Biochemist: The target is an ABM domain-containing protein: MNHAIRVVAILQAKPGKAAELEAVLKAAVVPSRQEACCHEYTLHVDRENPGRFVFIETWSDMDAIERHRVTQHYGIMGAAAADLVQDKQVLLLNEVPGQ

The starting design is a 94-residue minibinder: GRVERFIRLSKEAAERAKALIRKLRRELKEAQRNGASSEADVAQARSNYNIAKGWHSFMMDALKEAQAIARRARARGGEDEQSQRELEDLLFLP

Backbone model:
């Protein structure tokens, strides 16, 4: 049975910061996909809100997510995004069994 | 629990960031001394160095906050749902 963890991360850019936030978030995509236990790491923008970005991610387990959070590319993203984000929500999801 | 594991991993990451900073500082100094280096080469080396310092600062700030989370959790009898929420708020990035 596959117990991979899905992540949905929603970030709203501060007014006037959408382009800068996009660039910061986009820079994390390739390095994150290169992590051995990353199965998906994809950046999206809300079709109706050009300043709202959504990551859809899949990781093997919580250990993978914990290691991701201490990588260089995560820290660089964190440092650069600190003053660019107005609101955020990060959901770590278990797939409902029996589907 | 997860807070204590994040603290341990963060300390390890901070050490890796320090090693990278030392390497990039040497590269910046070399670019500044090398008469063949362009202004663009020096600017890139400086940017790389500053980015690594940003990573280290981020990890140190996160570590400080995670240690505070751990102290509050210990006062409540150990890591719990509240400590997990606090950790997730601290680590708000994808």
């Amino acid at each position: 049975m596959n117990h991979a963890i899905r992540v949905v991360a929603i970030l709203q850019a501060k007014p006037g910061k959408a382009a800068e936030l996009e660039a910061v978030l986009k820079a994390a995509v390739v390095p994150s996909r290169q992590e051995a236990c990353c199965h998906e790491y994809t950046l999206h923008v809300d079709r109706e809100n050009p300043g709202r970005f959504v990551f859809i991610e899949t990781w093997s387990d919580m250990d993978a997510i914990e290691r991701h959070r201490v990588t260089q590319h995560y820290g660089i993203m964190g440092a650069a995004a600190a003053d660019l984000v107005q609101d955020k929500q990060v959901l770590l999801l278990n797939e409902v069994p029996g589907q | 629990g997860r807070v204590e594991r994040f603290i341990r991993l963060s300390k390890e990451a901070a050490e890796r960031a320090k090693a990278l900073i030392r390497k990039l500082r040497r590269e910046l100094k070399e670019a500044q001394r090398n008469g063949a280096s362009s202004e663009a080469d020096v600017a890139q080396a400086r940017s790389n160095y500053n980015i690594a310092k940003g990573w280290h600062s981020f990890m140190m700030d996160a570590l400080k906050e995670a240690q505070a989370i751990a102290r509050r959790a210990r006062a409540r009898g150990g890591e719990d749902e509240q400590s997990q929420r606090e950790l997730e708020d601290l680590l708000f990035l994808p």

Where do they meet?

Structural biologist: Mostly along the target's helical stretch from Met62 to Ala82, with a strand carrying Lys88, Val90 and Leu92 nearby. Binder helix 1 covers target Glu66 and Val70, helix 2 lies over Gly75, and helix 3 reaches Arg69 and Lys88. Every gain, loss or tie here is a computed estimate rather than a measurement, as is every structure.

Biochemist: What do the binder mutations G54F and L93I do?

Structural biologist: This candidate comes out behind the start in the prediction. Binder Phe54 rests on target Ala79, which glycine only grazed. Ile93 keeps leucine's backbone hydrogen bond to target Tyr74 but loses its packing against Tyr74, Met77 and Gly78. Either mutation could be responsible, and the start remains the running best.

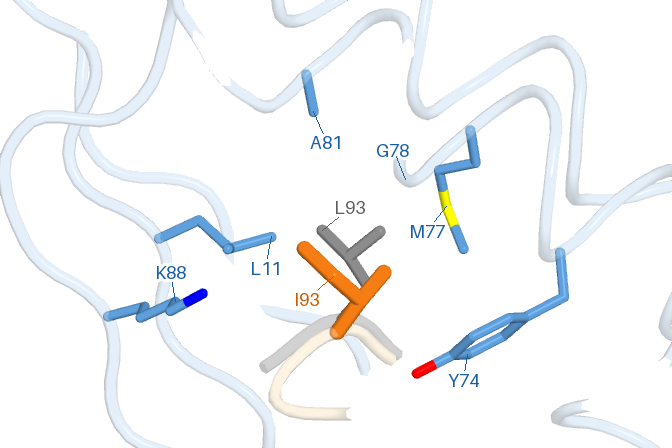
L93I, with the old side chain gray, the new one orange, and target residues including Tyr74, Met77 and Gly78 blue. Dashes in these pictures mark polar contacts in a single prediction; the description keeps to bonds found in a majority of the models.

Biochemist: And F6W with L20Y?

Structural biologist: Predicted affinity falls. On helix 1, Trp6 sits against target Val70 as phenylalanine did, and Tyr20 makes fuller contact with target Gln72 than leucine. These contacts don't explain the drop.

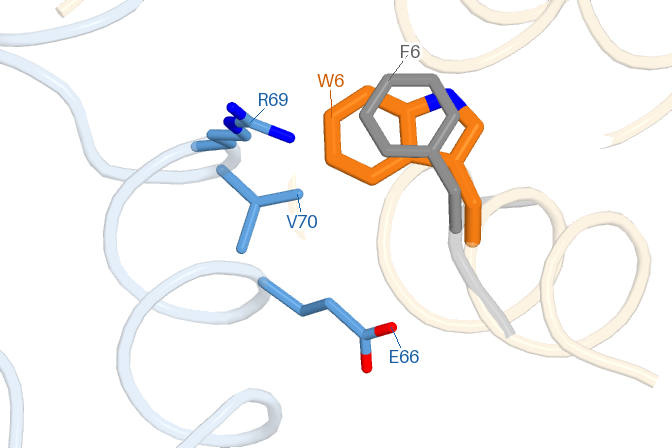
F6W beside target Glu66, Arg69 and Val70.

Biochemist: What about L9V with W55Y?

Structural biologist: The pair is predicted to bind far more weakly. Binder Leu9 lay against target Glu66 and Val70, and Trp55 against Thr71, Gln72 and Gly75. Shrinking both may remove support from two helices at once, but the candidate cannot be placed reliably, so its contacts are unknown.

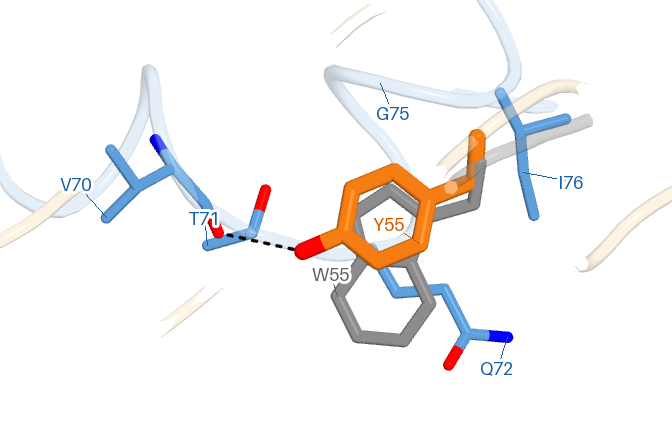
W55Y near target Thr71, Gln72 and Gly75.

Biochemist: How does S10Y fare?

Structural biologist: Predicted affinity falls sharply. Binder Ser10 hardly reached target Val70, whereas tyrosine presses on Arg69 and Val70 and hydrogen-bonds to the Arg69 backbone. Meanwhile binder Phe6, Ala13 and Met59 all lose Val70, suggesting that the ring crowds out its neighbours.

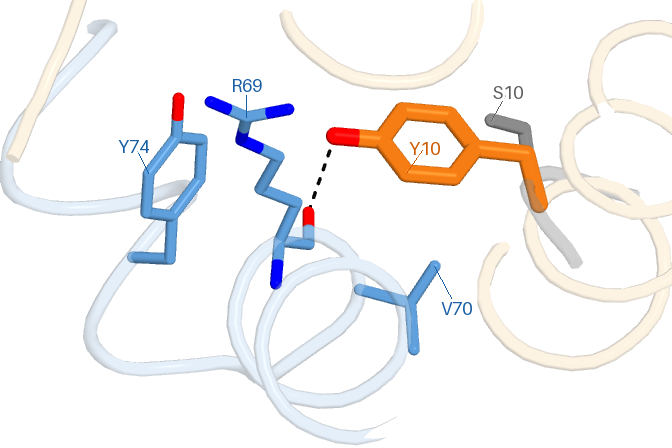
S10Y with target Arg69, Val70 and Tyr74.

Biochemist: And D41E?

Structural biologist: The prediction is essentially unchanged. This helix 2 position keeps its charge, and neither acid makes lasting contact with the target.

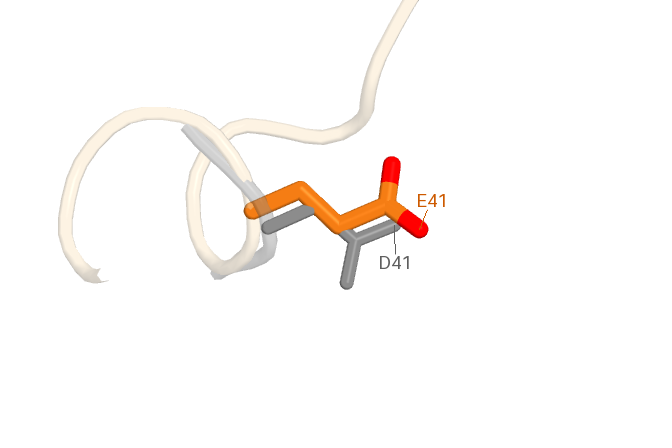
D41E, with no target residue near enough to draw.

Biochemist: What happens with L91Y and P94W?

Structural biologist: They come out about level in the prediction. Binder Tyr91 keeps target Arg69 and adds Ile65. The terminal Pro94 touched target Ala9, Leu11, Phe55 and Met77, with backbone hydrogen bonds to Tyr41 and His68; tryptophan instead meets Leu11, Tyr74, Gly78 and Lys88. Gains and losses may cancel.

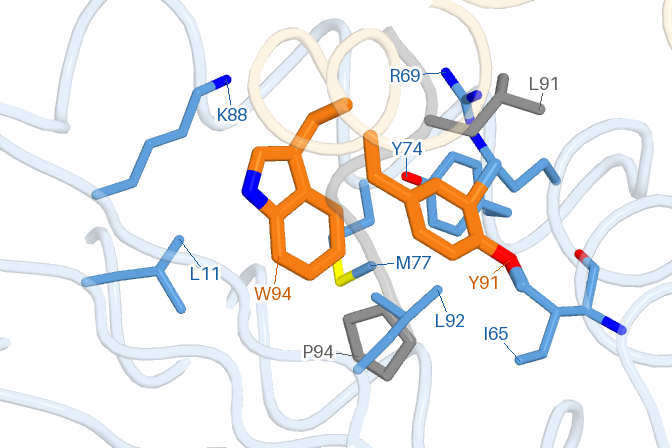
P94W and L91Y, the old binder overlaid on the new pose, near target Leu11, Ile65, Arg69 and Tyr74.

Biochemist: And M59Y, on helix 2?

Structural biologist: Predicted affinity holds steady. Methionine touched target Val70; tyrosine adds Arg69 and Gly75, and hydrogen-bonds to the backbones of both and of Thr71. Burying polar groups costs them their bonds to water, which may offset the gain.

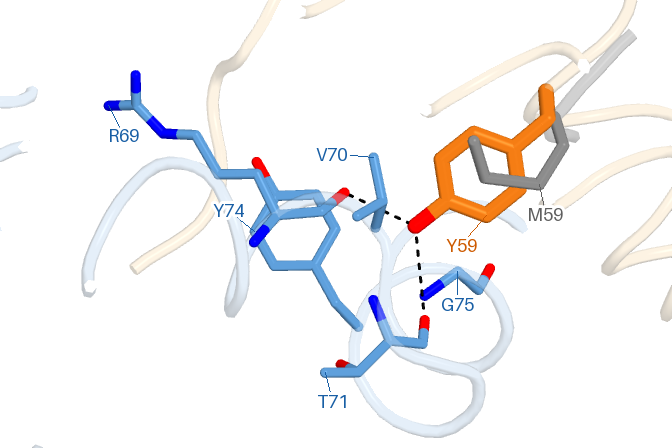
M59Y among target Arg69, Val70, Thr71 and Gly75.

Biochemist: What does P94M do?

Structural biologist: It is predicted to bind far more tightly and becomes the running best. The binder's tail leaves proline's contacts behind: Met94 lies against target Arg69, with backbone hydrogen bonds to Tyr74 and Lys88. Binder Leu91 also gains target Glu66 and a backbone hydrogen bond to Arg69, though binder Glu88 loses its salt bridge to that arginine. Removing proline's ring frees the backbone, which may let the tail settle better. Tryptophan, alongside L91Y, gave no such gain, so methionine's slim, flexible chain may matter too.

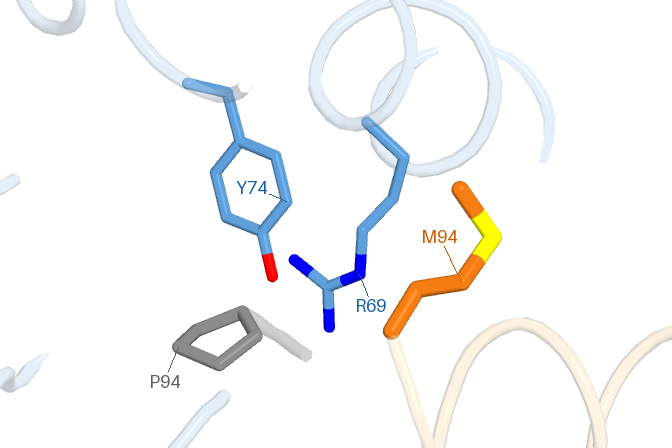
P94M, the old binder overlaid on the new pose, with target Arg69 and Tyr74.

Biochemist: On that background, what about E88L and L93K?

Structural biologist: Predicted affinity rises, and both are carried forward. Before and after, binder position 88 only skims target Met62 and Leu92, and position 93 only skims target Lys88. Binder Phe6 picks up target Arg69, but the contacts offer no clear cause.

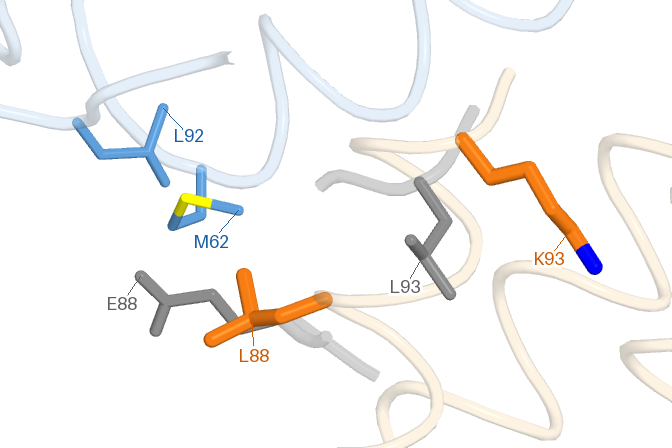
E88L and L93K with target Met62 and Leu92.

Biochemist: And M59S?

Structural biologist: No real change in affinity is expected. Serine gives up methionine's contact with target Val70, while binder Leu9 gains target Arg67. With tyrosine also neutral, position 59 seems to contribute little. Methionine stays.

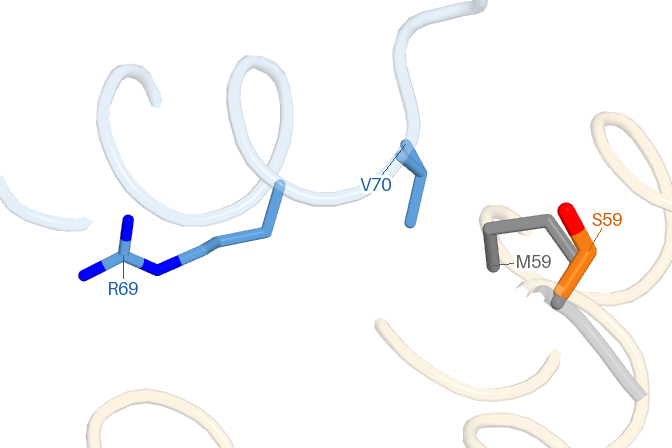
M59S near target Arg69 and Val70.

Biochemist: How about G54V with F92K?

Structural biologist: This candidate comes out ahead in the prediction and is the new running best. Binder Val54 gives target Ala79 a nonpolar surface that glycine lacked. Lys92 still lies along target Val90 and Leu92, presumably through its hydrocarbon stem, but loses a backbone hydrogen bond to Lys88. Binder Leu20 and Ile51 gain target Gln72 and Ala80 respectively, while some aromatic contacts lapse. Neither mutation can take sole credit.

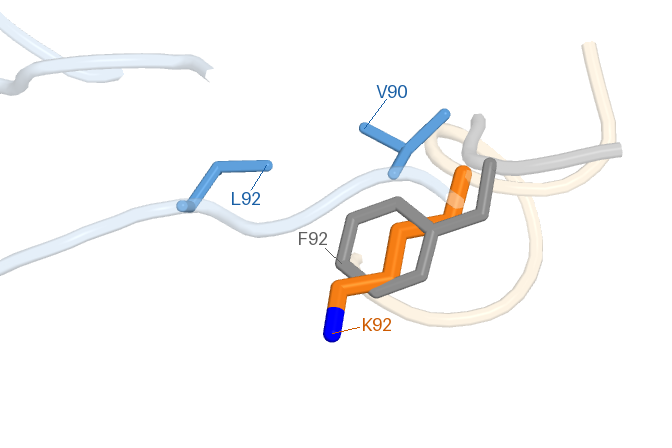
F92K beside target Val90 and Leu92.

Biochemist: What about R5V?

Structural biologist: It ties with the running best in the prediction and is not kept. Valine loses binder Arg5's salt bridges to target Asp63 and Glu66. Such pairs often add little when water competes for them, which may apply here.

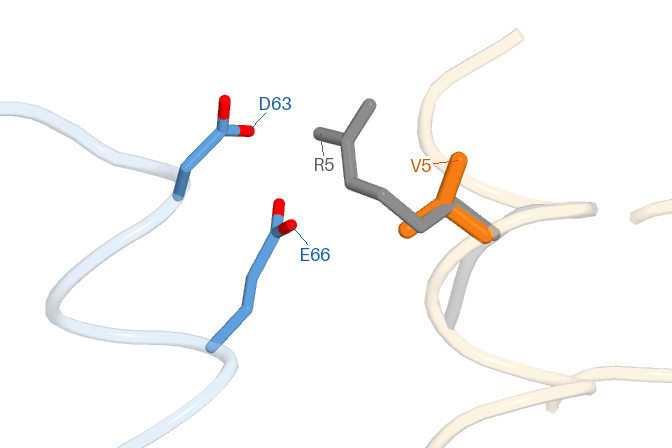
R5V with target Asp63 and Glu66.

Biochemist: And W55L with F58Y?

Structural biologist: Together they are expected to reduce affinity. Binder Leu55 retains target Gln72 and Gly75. Tyr58, however, shifts from target Gly78, Ala79 and Ala82 to Tyr74 and Gly75, hydrogen-bonding to the Arg69 backbone. Helix 1 loses contacts, including binder Arg16's hydrogen bond to the target Val70 backbone, so the pair may disturb how the helices sit.

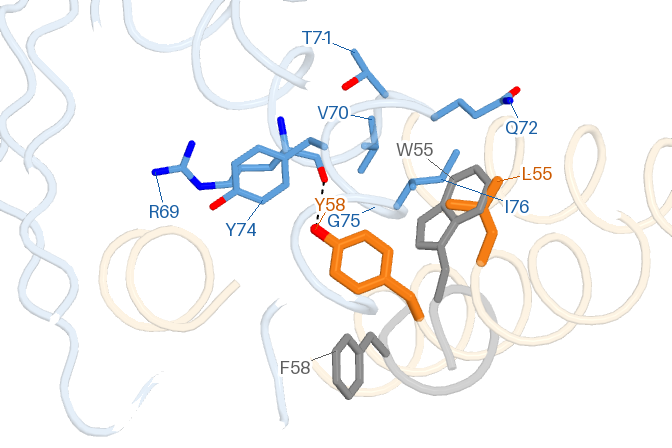
W55L and F58Y near target Arg69, Gln72, Tyr74 and Gly75.

Biochemist: What does I51E do?

Structural biologist: Predicted affinity barely moves, so isoleucine stays. Glutamate keeps target Ile76 but lets go of Ala80. Binder Trp55 gains hydrogen bonds to the target backbone at Val70 and Thr71, perhaps balancing contacts lost from helix 1.

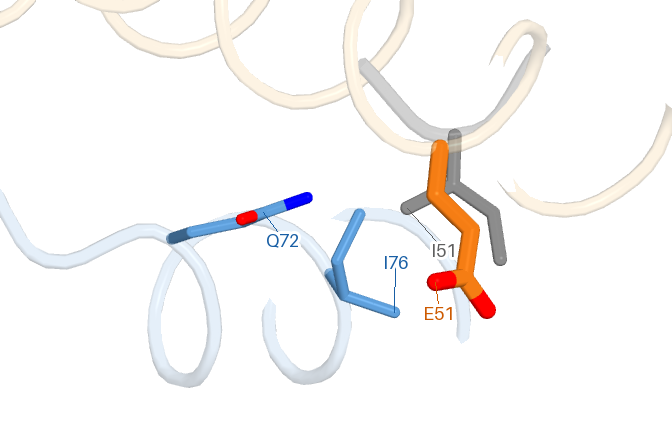
I51E, the old binder overlaid on the new pose, with target Gln72 and Ile76.

Biochemist: And A13I?

Structural biologist: It comes out far behind in the prediction. Both side chains touch target Val70, but with isoleucine, binder Leu9 loses target Glu66, Arg16 loses its bond to Val70, and Leu20 leaves Gln72. The branched side chain probably needs more room than this spot offers.

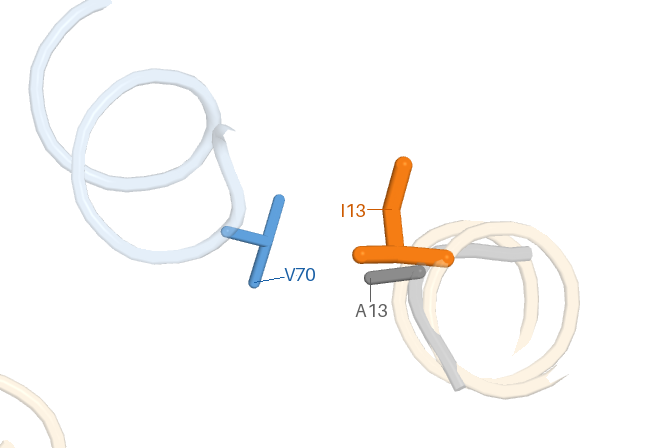
A13I against target Val70.

Biochemist: What if L9Y accompanies I51E?

Structural biologist: The predicted result is a draw, and neither is kept. Binder Tyr9 preserves leucine's contacts with target Glu66, Arg67 and Val70 and adds a hydrogen bond to Asp63, while binder Arg2 loses its salt bridge to that aspartate. Glu51 again holds only target Ile76. Since I51E alone was neutral, tyrosine seems tolerated.

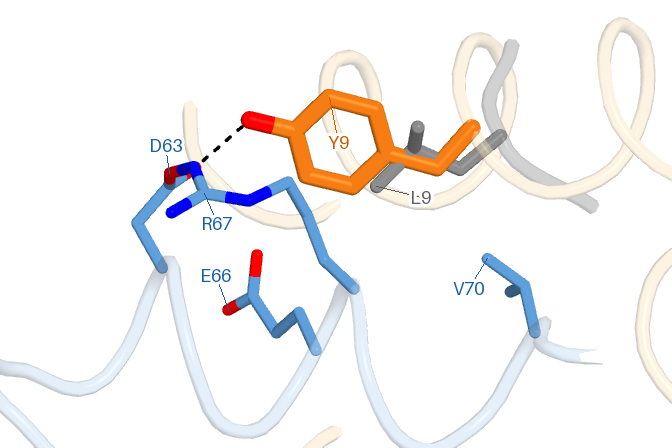
L9Y among target Asp63, Glu66, Arg67 and Val70.

Biochemist: And L91W with K92F?

Structural biologist: That candidate is predicted to bind more weakly. Binder Trp91 keeps target Glu66 and reaches Met62, but loses both packing and a backbone hydrogen bond to Arg69. Phe92 covers target Val90 and Leu92 as lysine did. Losing Arg69 is a plausible cause, though the mutations are not separated.

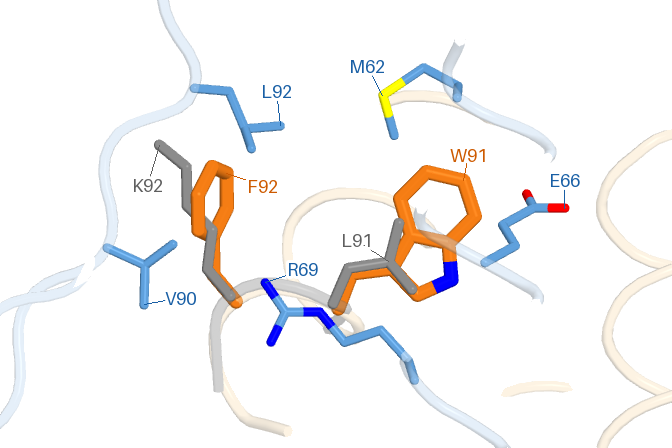
L91W and K92F with target Met62, Glu66, Arg69, Val90 and Leu92.

Biochemist: Which design is best overall?

Structural biologist: The one carrying G54V, E88L, F92K, L93K and P94M. It comes out far ahead of the start in the prediction, with a confidently modelled interface: GRVERFIRLSKEAAERAKALIRKLRRELKEAQRNGASSEADVAQARSNYNIAKVWHSFMMDALKEAQAIARRARARGGEDEQSQRELLDLLKKM

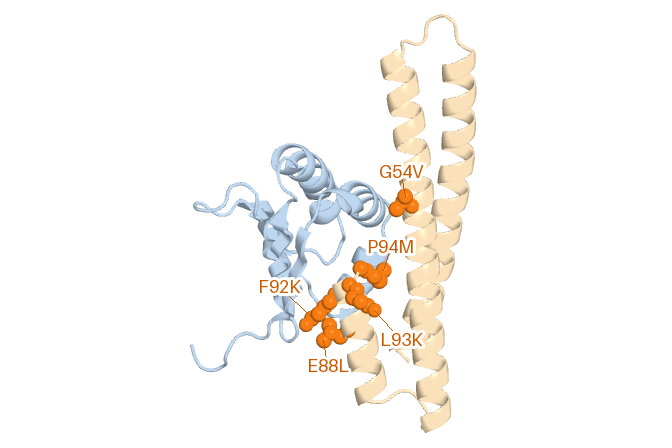
The whole complex, target pale blue and binder pale orange, with side chains that differ from the start as orange spheres.

Biochemist: So what does this target want from a binder?

Structural biologist: The predictions favor a close, nonpolar fit around target Val70, from binder Phe6, leucine or tyrosine at 9, and small residues at 10 and 13. On helix 2, they favor keeping the aromatic Trp55 and Phe58 over target Gly75 and Gly78, with binder Val54 against Ala79. Helix 3 does best with Leu91 on target Arg69 and Lys92 along the strand, together with binder Leu88 and Lys93. The evidence for Phe6 and for those two helices comes from paired mutations. The clearest single gain is a flexible methionine at 94, with its backbone bonded to target Tyr74 and Lys88.

The predictions argue against bulk at binder positions 10 and 13, proline at 94, and shrinking 9 and 55 together. Positions 5, 41, 51 and 59 tolerate the changes tried, and extra hydrogen bonds alone do not reliably raise predicted affinity.